# Reviewing a helical minibinder against a DUF4198 protein

The binder covers a surface made of strands and their flanking loops, with a short stretch of helix at one edge. Aromatic and aliphatic side chains lie across it, alongside acidic and basic ones. The target is a DUF4198 domain-containing protein from Bacteroidota, possibly a single domain of it, and the binder is a 71-residue minibinder that meets it with two helices.

Target sequence: MKQVSLLLFLSIFSTVLFAQDWRYDKARRESQGEARKAKFDDLDKEYLAYIGTSKLNAALYKEGISTKDNDLRLVGLLFRNNNLDVSELYIVIERDGKVVDSSTVSCGADKKWKDFYITLPNVVASENYNLLVYAAADRKLLDNKLFYIRKE

Starting binder: QISKEEANRRKRAIVRKMENAFIQMVKKKDELDDVEDAEEKAERKQAISEKMDEKMEALFKLMREVDEQAQ

The two are predicted to dock like this:
């Protein structure tokens, strides 16, 4: 019982710390607004991401994604004016505030950009999707994109 | 010499070009899914990625030039 409780605690603790730190904080949402403004004022210090789908001609994320399929391949581009200073990305997809998928992607340290791909299985329509891109080592949020998915 | 505001407008336009170039790369790679020979498909997709690298480097060079003009 003690060993099982410790394993559950460590698993829950890690998941809760990661998800709770990045999702519902009003100060974090305000910081994201400031970070987007700073992206246009000082690209040397920011990461930018684009999210779309190759099957829908990369429909604009503000207009969302429409799909007939149960699985959706999301495509993303992360870039920075200087070389990327991260070796791995941790990518999280939330729907309605809950994590529905996550993936780790290796980066090339000598490039200023990285493309990434993630398959979202069993797609559910929602107005409240968020794709979050973190530096994997320290869990720093690099960028996020709000989008919606509609089923055709 | 350009103002910081003008520099930011030019940087935003360059970012839109980076995004559009990425969309075109993905579209071109997806068009190759109809190619039956897996080795040919992989080689042609790699060539598209190499051209994207060249385009991104050119766009980042433009970004640096904007920063220099804003000094």
């Amino acid at each position: 019982m003690k060993q099982v409780s410790l394993l559950l605690f460590l698993s829950i603790f890690s998941t809760v710390l990661f998800a709770q730190d990045w999702r519902y904080d009003k100060a974090r949402r305000e910081s994201q607004g400031e970070a987007r403004k700073a992206k246009f004022d000082d690209l040397d210090k920011e990461y930018l991401a684009y999210i779309g789908t190759s099957k829908l001609n990369a429909a604009l994320y503000k207009e969302g994604i429409s799909t007939k399929d149960n699985d959706l391949r999301l495509v993303g581009l992360l870039f920075r004016n200087n070389n990327l200073d991260v070796s791995e990305l941790y990518i999280v997809i939330e729907r309605d505030g809950k994590v529905v998928d996550s993936s780790t992607v290796s980066c090339g340290a000598d490039k200023k950009w990285k493309d990434f791909y993630i398959t979202l299985p069993n797609v559910v329509a929602s107005e409240n999707y968020n794709l979050l891109v973190y530096a994997a080592a320290d869990r720093k949020l690099l960028d996020n994109k709000l989008f919606y998915i509609r089923k055709e | 010499q350009i103002s910081k505001e003008e520099a930011n407008r030019r940087k935003r336009a360059i970012v839109r070009k980076m995004e559009n170039a990425f969309i075109q790369m993905v579209k071109k790679k997806d068009e190759l899914d109809d190619v039956e020979d897996a080795e040919e498909k992989a080689e042609r997709k790699q060539a598209i990625s190499e051209k994207m690298d060249e385009k991104m480097e050119a766009l980042f060079k433009l970004m640096r030039e904007v920063d220099e003009q804003a000094q």

All structures and binding effects described here are computed by a model, and none is measured. Each trial makes replacements in the binder and is compared with the baseline, the best design up to that point.

## The polar rim and the aromatic patches

Trial 1 introduces N8R/R12W/I23Y/V26S along the first helix, and predicted affinity falls sharply. In the baseline, binder N8 hydrogen-bonds to target D41, while R12, I23 and V26 rest against target F40, Y50 and S54, respectively. The variant cannot be placed reliably on the target, so its contacts are unknown. Three side chains grow and one loses its nonpolar character, but the loss cannot be assigned to any one of them.

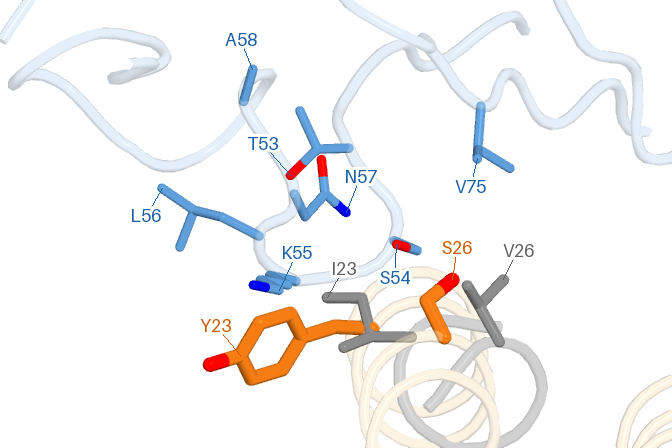
I23Y and V26S near target S54, L56 and V75, with old side chains in gray, new ones in orange and target residues in blue. Each close-up shows one of several predicted models, with close polar atoms joined by dashes; only those that persist from model to model count as bonds in the text.

Trial 2, M18H/D30A/M52L/D53W, ranks far lower than the baseline. Binder M18 and M52 originally lie against target F79 and W113. Binder D30 forms a salt bridge with target R73, and D53 pairs with target K111 while hydrogen-bonding to W113. Neither alanine nor tryptophan can form those salt bridges, which may contribute, although the methionines change too and the model finds no dependable binding arrangement.

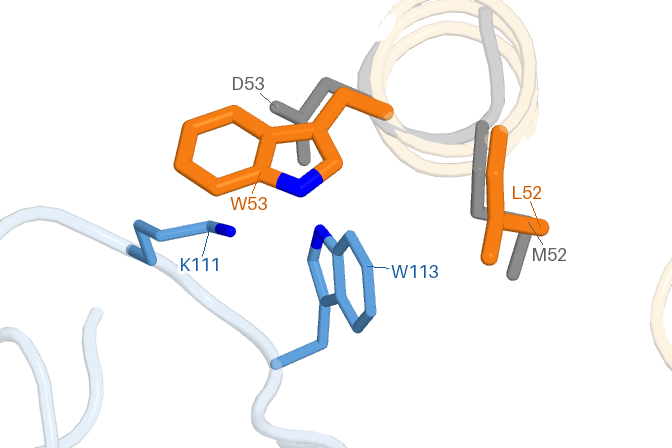
D53W and M52L beside target K111 and W113, with the variant laid onto the earlier design's pose.

In trial 3, the single replacement D67N brings a large predicted loss. Binder D67, on the second helix, only grazes target N81. Asparagine keeps the shape and removes the charge, yet the position of the binder becomes uncertain. So faint a contact does not explain the result.

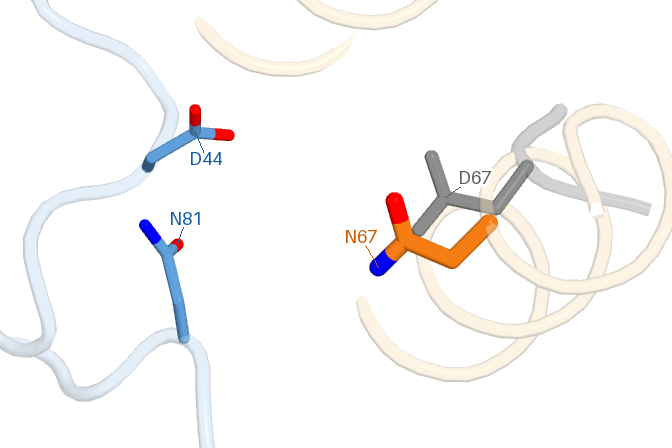
D67N with target D44 and N81.

Trial 4 combines K4F/F22Y/K27F/D30S and is predicted to be very harmful. Binder K4 just brushes target D41, and K27 has no consistent partner. Binder F22, however, sits among target Y50, V75, G76, L77 and D115, where an added hydroxyl might be hard to accommodate. D30S also removes the charge that pairs with target R73. Either could matter, but no trustworthy complex emerges to distinguish them.

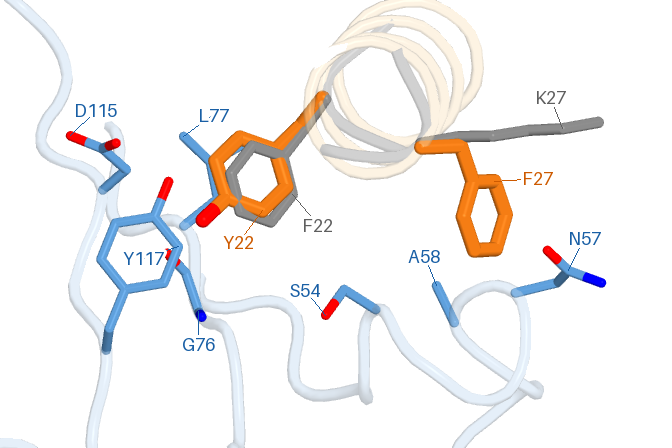
F22Y and K27F near target S54, G76, L77 and D115, with the variant laid onto the earlier design's pose.

With E57Y, trial 5 ranks lower. Binder E57, on the second helix, makes no lasting contact with the target, and the tyrosine variant has no well-defined placement. The contacts leave this loss unexplained.

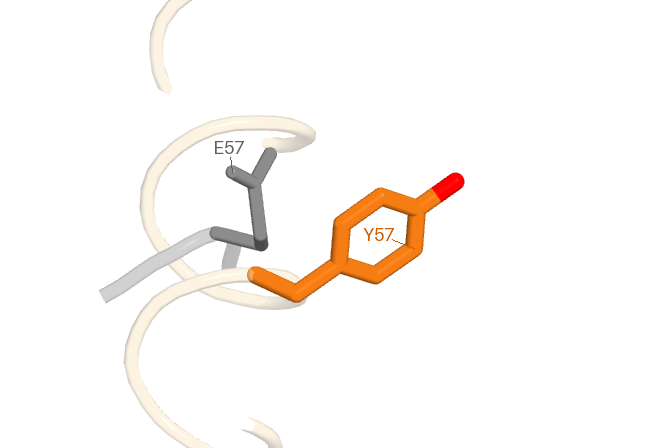
E57Y, with no target residue close enough to be drawn.

Trial 6 tests N8Q alone, and predicted affinity drops steeply. Binder N8 lies against target D41 and hydrogen-bonds to it. Glutamine offers the same amide one carbon farther out, and the model can no longer settle on a complex. The short reach of asparagine may suit this spot, which would also fit the result with the longer arginine in trial 1.

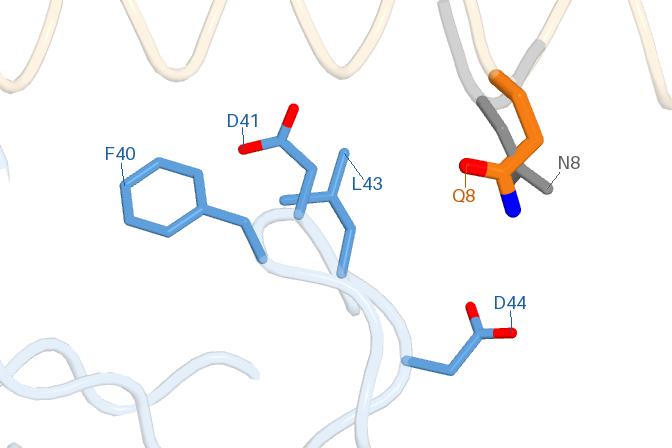
N8Q beside target F40, D41, L43 and D44.

Trial 7 makes F22L/K27R/M63S/R64Y, for another large predicted loss. Leucine shrinks the side chain facing target Y50 and L77, and serine removes most of the one touching target L43. Binder K27 has no regular partner to lose. R64Y removes a positive charge near target K112, which might be expected to help, but any benefit is hidden in a variant that cannot be positioned with confidence. The starting design remains the baseline.

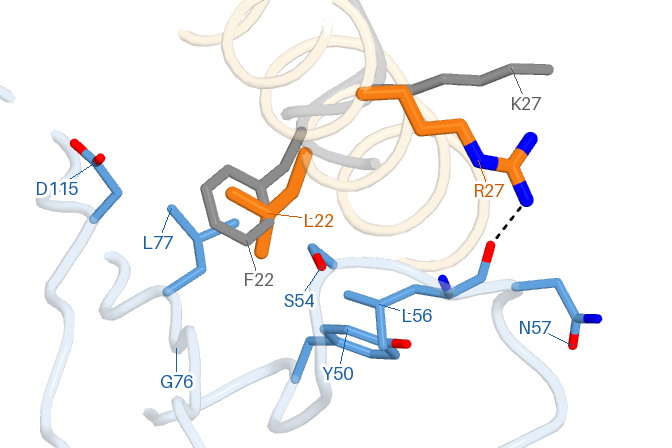
F22L and K27R near target Y50, S54, L56 and L77.

## The strand face and the S54 loop

Trial 8 introduces V15F/R16Q/E19V/F60V, and predicted affinity rises. Binder V15 touches target F79, whereas the larger F15 reaches target F40 and L48. At binder position 19, valine keeps the contact with target Y50 without placing a charge against the ring. Binder F60 spans target F79, R80, N81 and K112, and the smaller V60 retains F79 and K112. Position 16 stays clear of the target before and after.

A better fit between nonpolar surfaces is a plausible explanation, though no replacement is tested separately. All four are carried forward in the new baseline.

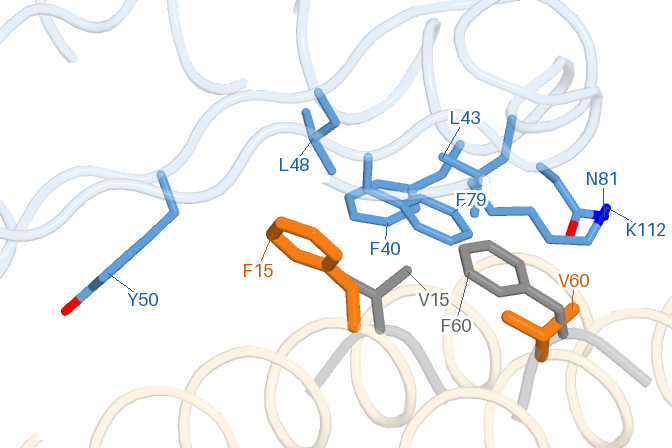
V15F and F60V with target F40, L48, F79 and K112.

D30V, in trial 9, ranks far lower. In this baseline, binder D30 both hydrogen-bonds to target S54 and forms the salt bridge with target R73. Valine can do neither, and the modelled complex becomes unreliable. This isolated change suggests that the carboxylate matters, in keeping with the combinations that put alanine or serine here.

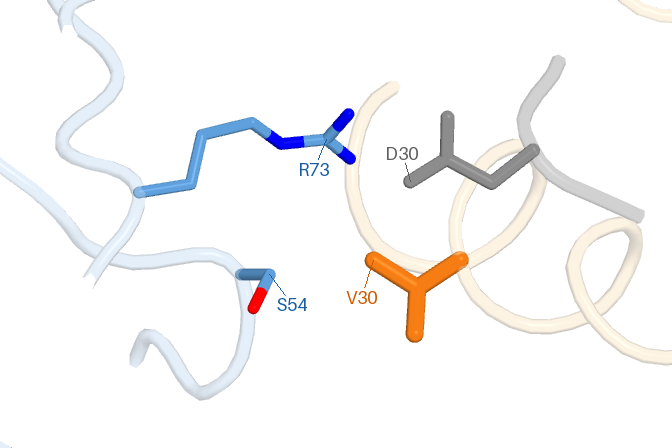
D30V beside target S54 and R73.

Trial 10, F22M, is predicted to be harmless, ranking about level with the baseline. Methionine touches the same target residues as phenylalanine: Y50, V75, G76, L77 and D115. Elsewhere, binder F15 gains contact with target L77, while binder N8 loses its hydrogen bond to target D41. A flexible nonpolar chain can apparently stand in for the ring, but with no clear gain the baseline keeps F22.

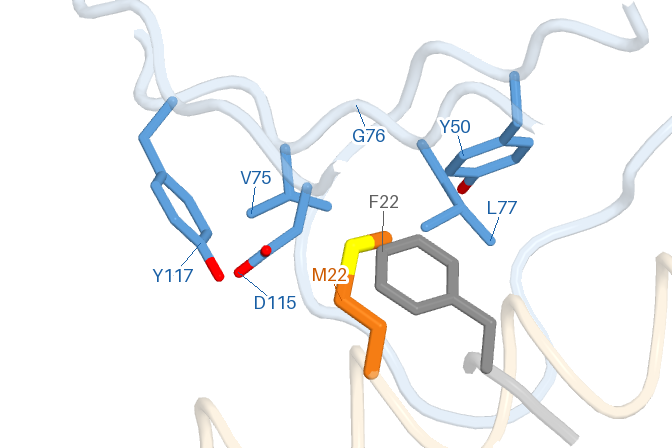
F22M among target Y50, V75, G76, L77 and D115.

Trial 11 makes K27Q and yields a predicted gain. Binder K27, at the far end of the first helix's contact face, now leans against target S54. Glutamine preserves that contact and adds a hydrogen bond to the serine's backbone. Binder I23 also picks up target L56, although binder D53 and V60 lose their close contacts with target W113 and F79. The neutral amide seems well matched to the exposed backbone of this loop, and Q27 joins the baseline.

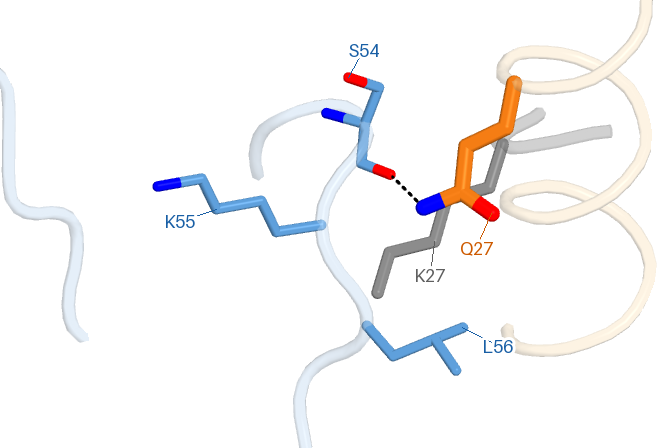
K27Q next to target S54, K55 and L56.

## The N81 edge and the first helix's contact face

Trial 12 repeats D67N on the current baseline, and predicted affinity again falls sharply. Here binder D67 sits near target D44, so removing its charge should, on simple chemistry, relieve a repulsion. Instead, N67 has no stable partner and the binder moves, with F22 losing target V75, G76 and L77. A new salt bridge between binder R12 and target D41 evidently does not compensate. The local contacts still do not explain the preference for aspartate.

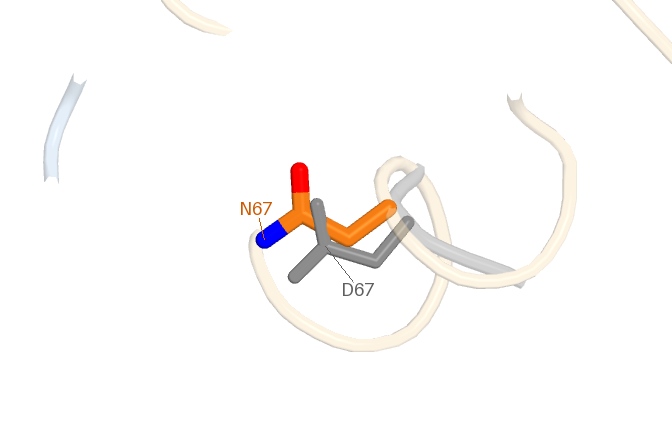
D67N with the old binder laid onto the new pose and no target residue close enough to be drawn.

In trial 13, V26Y is predicted to be harmful. Binder V26 touches target S54, while tyrosine extends to target V75 and Y117 and hydrogen-bonds to D115. These additions come at a price: binder F22 loses target Y117, and binder I23 loses target L56. The large ring may be disturbing its neighbors' fit, so new contacts at one position need not improve the whole interface.

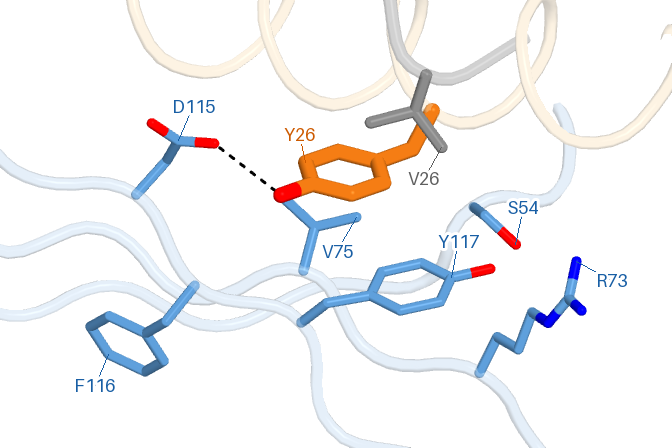
V26Y with target S54, V75, D115 and Y117.

Trial 14, M63V, produces a large predicted loss. In the baseline, binder M63 reaches from the second helix to target F79 and N81. Valine makes no sustained contact, and the binder shifts, separating its F22 from target Y117 even as its D53 gains a salt bridge with target K111. The short side chain probably cannot span the gap that methionine fills.

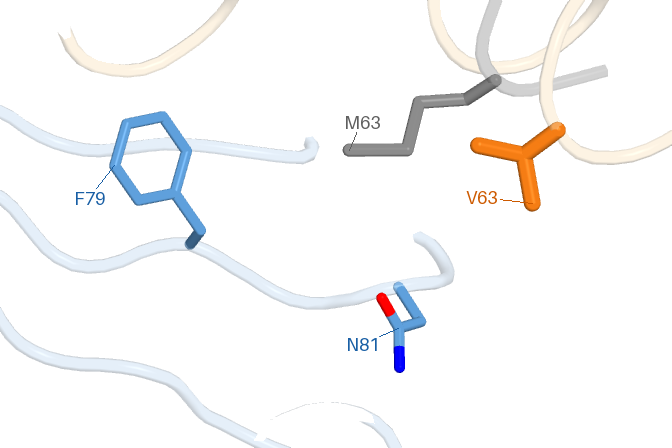
M63V near target F79 and N81.

Predicted affinity falls heavily in trial 15, with M18P. Binder M18 rests on target F79, and proline loses that contact. The binder is repositioned, with its K11 leaving target L43 and its F22 leaving target V75 and G76. Proline lacks the backbone hydrogen that a helix uses for bonding, so distortion of the first helix may compound the lost contact.

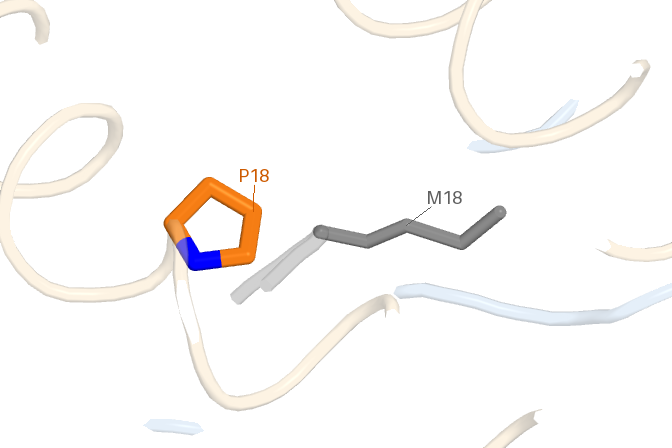
M18P with the old binder laid onto the new pose and no target residue close enough to be drawn.

Trial 16 combines K11P/V19R/Q27R/M52Y and ranks far lower. Proline gives up the contacts of binder K11 with target L43 and D44, including a salt bridge to the latter. Binder R27 loses the hydrogen bond to the backbone of target S54. The other two add contacts: R19 keeps target Y50 and reaches Y61, while Y52 keeps target W113 and hydrogen-bonds to D115. The binder also changes position. The helix proline and the lost polar bonds are reasonable suspects, but their effects cannot be separated.

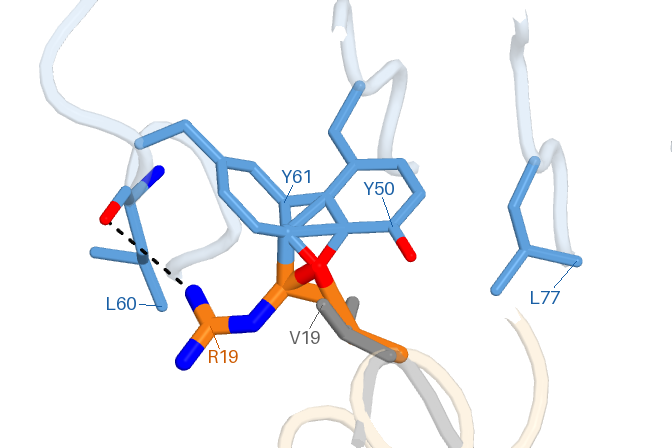
V19R near target Y50, L60, Y61 and L77, with the old binder laid onto the new pose.

Trial 17 tries M63N, and the result is a predicted loss. Where methionine lies against target F79 and N81, asparagine only skims L43 and N81. On the other helix, binder F15 loses target L48 and F79 and meets E46 instead. The penalty is smaller than with valine, but both results, like the combination containing serine, fit a preference for a long nonpolar side chain here.

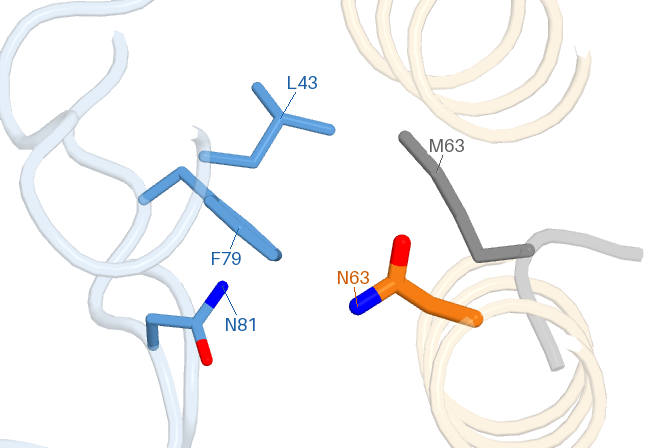
M63N near target L43, F79 and N81.

With I23L in trial 18, predicted affinity rises. Binder I23 touches target Y50, S54 and L56, whereas leucine keeps only L56. Farther along the helix, binder K4 gains a salt bridge with target D41, and K11 contacts target F40 and hydrogen-bonds to its backbone. Binder D67 is no longer close to the like charge of target D44, though binder F22 loses target Y117 and M63 loses target F79. Leucine generally suits helices better than isoleucine, and its shape may let the whole helix seat more favorably. L23 is carried forward.

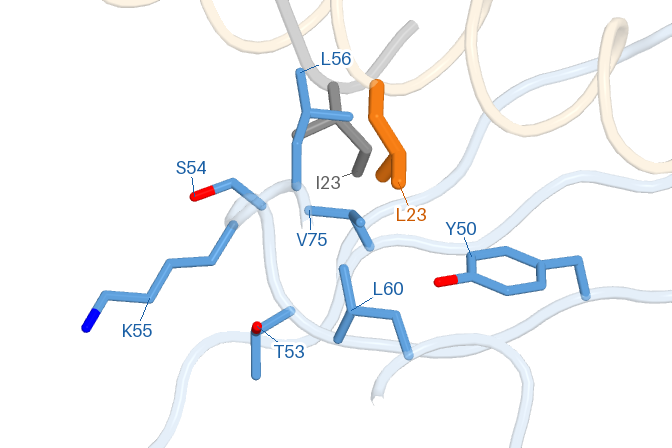
I23L with target Y50, S54 and L56.

## The assembled interface

The best design overall comes from trial 18 and carries V15F/R16Q/E19V/I23L/K27Q/F60V. It ranks far higher than the starting design, and its interface is predicted with confidence.

Final binder: QISKEEANRRKRAIFQKMVNAFLQMVQKKDELDDVEDAEEKAERKQAISEKMDEKMEALVKLMREVDEQAQ

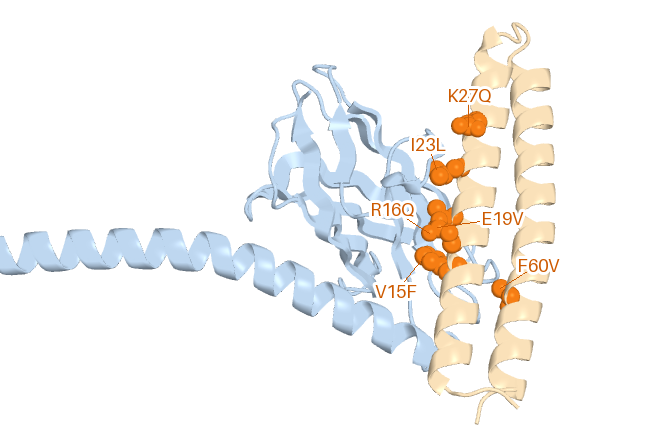
The whole final complex, with the target in pale blue, the binder in pale orange and side chains that differ from the start as orange spheres.

The predictions favor a nonpolar stripe along the binder's first helix. F15 covers target F40, L48 and F79, M18 meets F79, and V19 meets Y50, although F15 and V19 are supported only as part of a combination. Binder position 22 takes phenylalanine or methionine over target Y50, V75, G76 and L77. Leucine is favored at 23, against target L56, and valine is preferred to tyrosine at 26.

On the second helix, binder M52 and M56 cover target W113, and V60 meets target F79 and K112. Position 63, beside target L43 in the final model, appears to need the length and nonpolar character of methionine.

Around this core, the predictions favor closely matched polar groups: binder N8 for target D41, Q27 for the backbone of target S54, and D30 for target R73. The final model also pairs binder K4, D53 and R64 with target D41, K111 and D44, respectively, though none is tested alone. The changes to avoid are proline within the first helix, a longer side chain at 8, a bulky ring at 26, loss of the acid at 30 and a shorter side chain at 63. The predictions also favor keeping binder E57 and D67, for reasons their contacts do not reveal.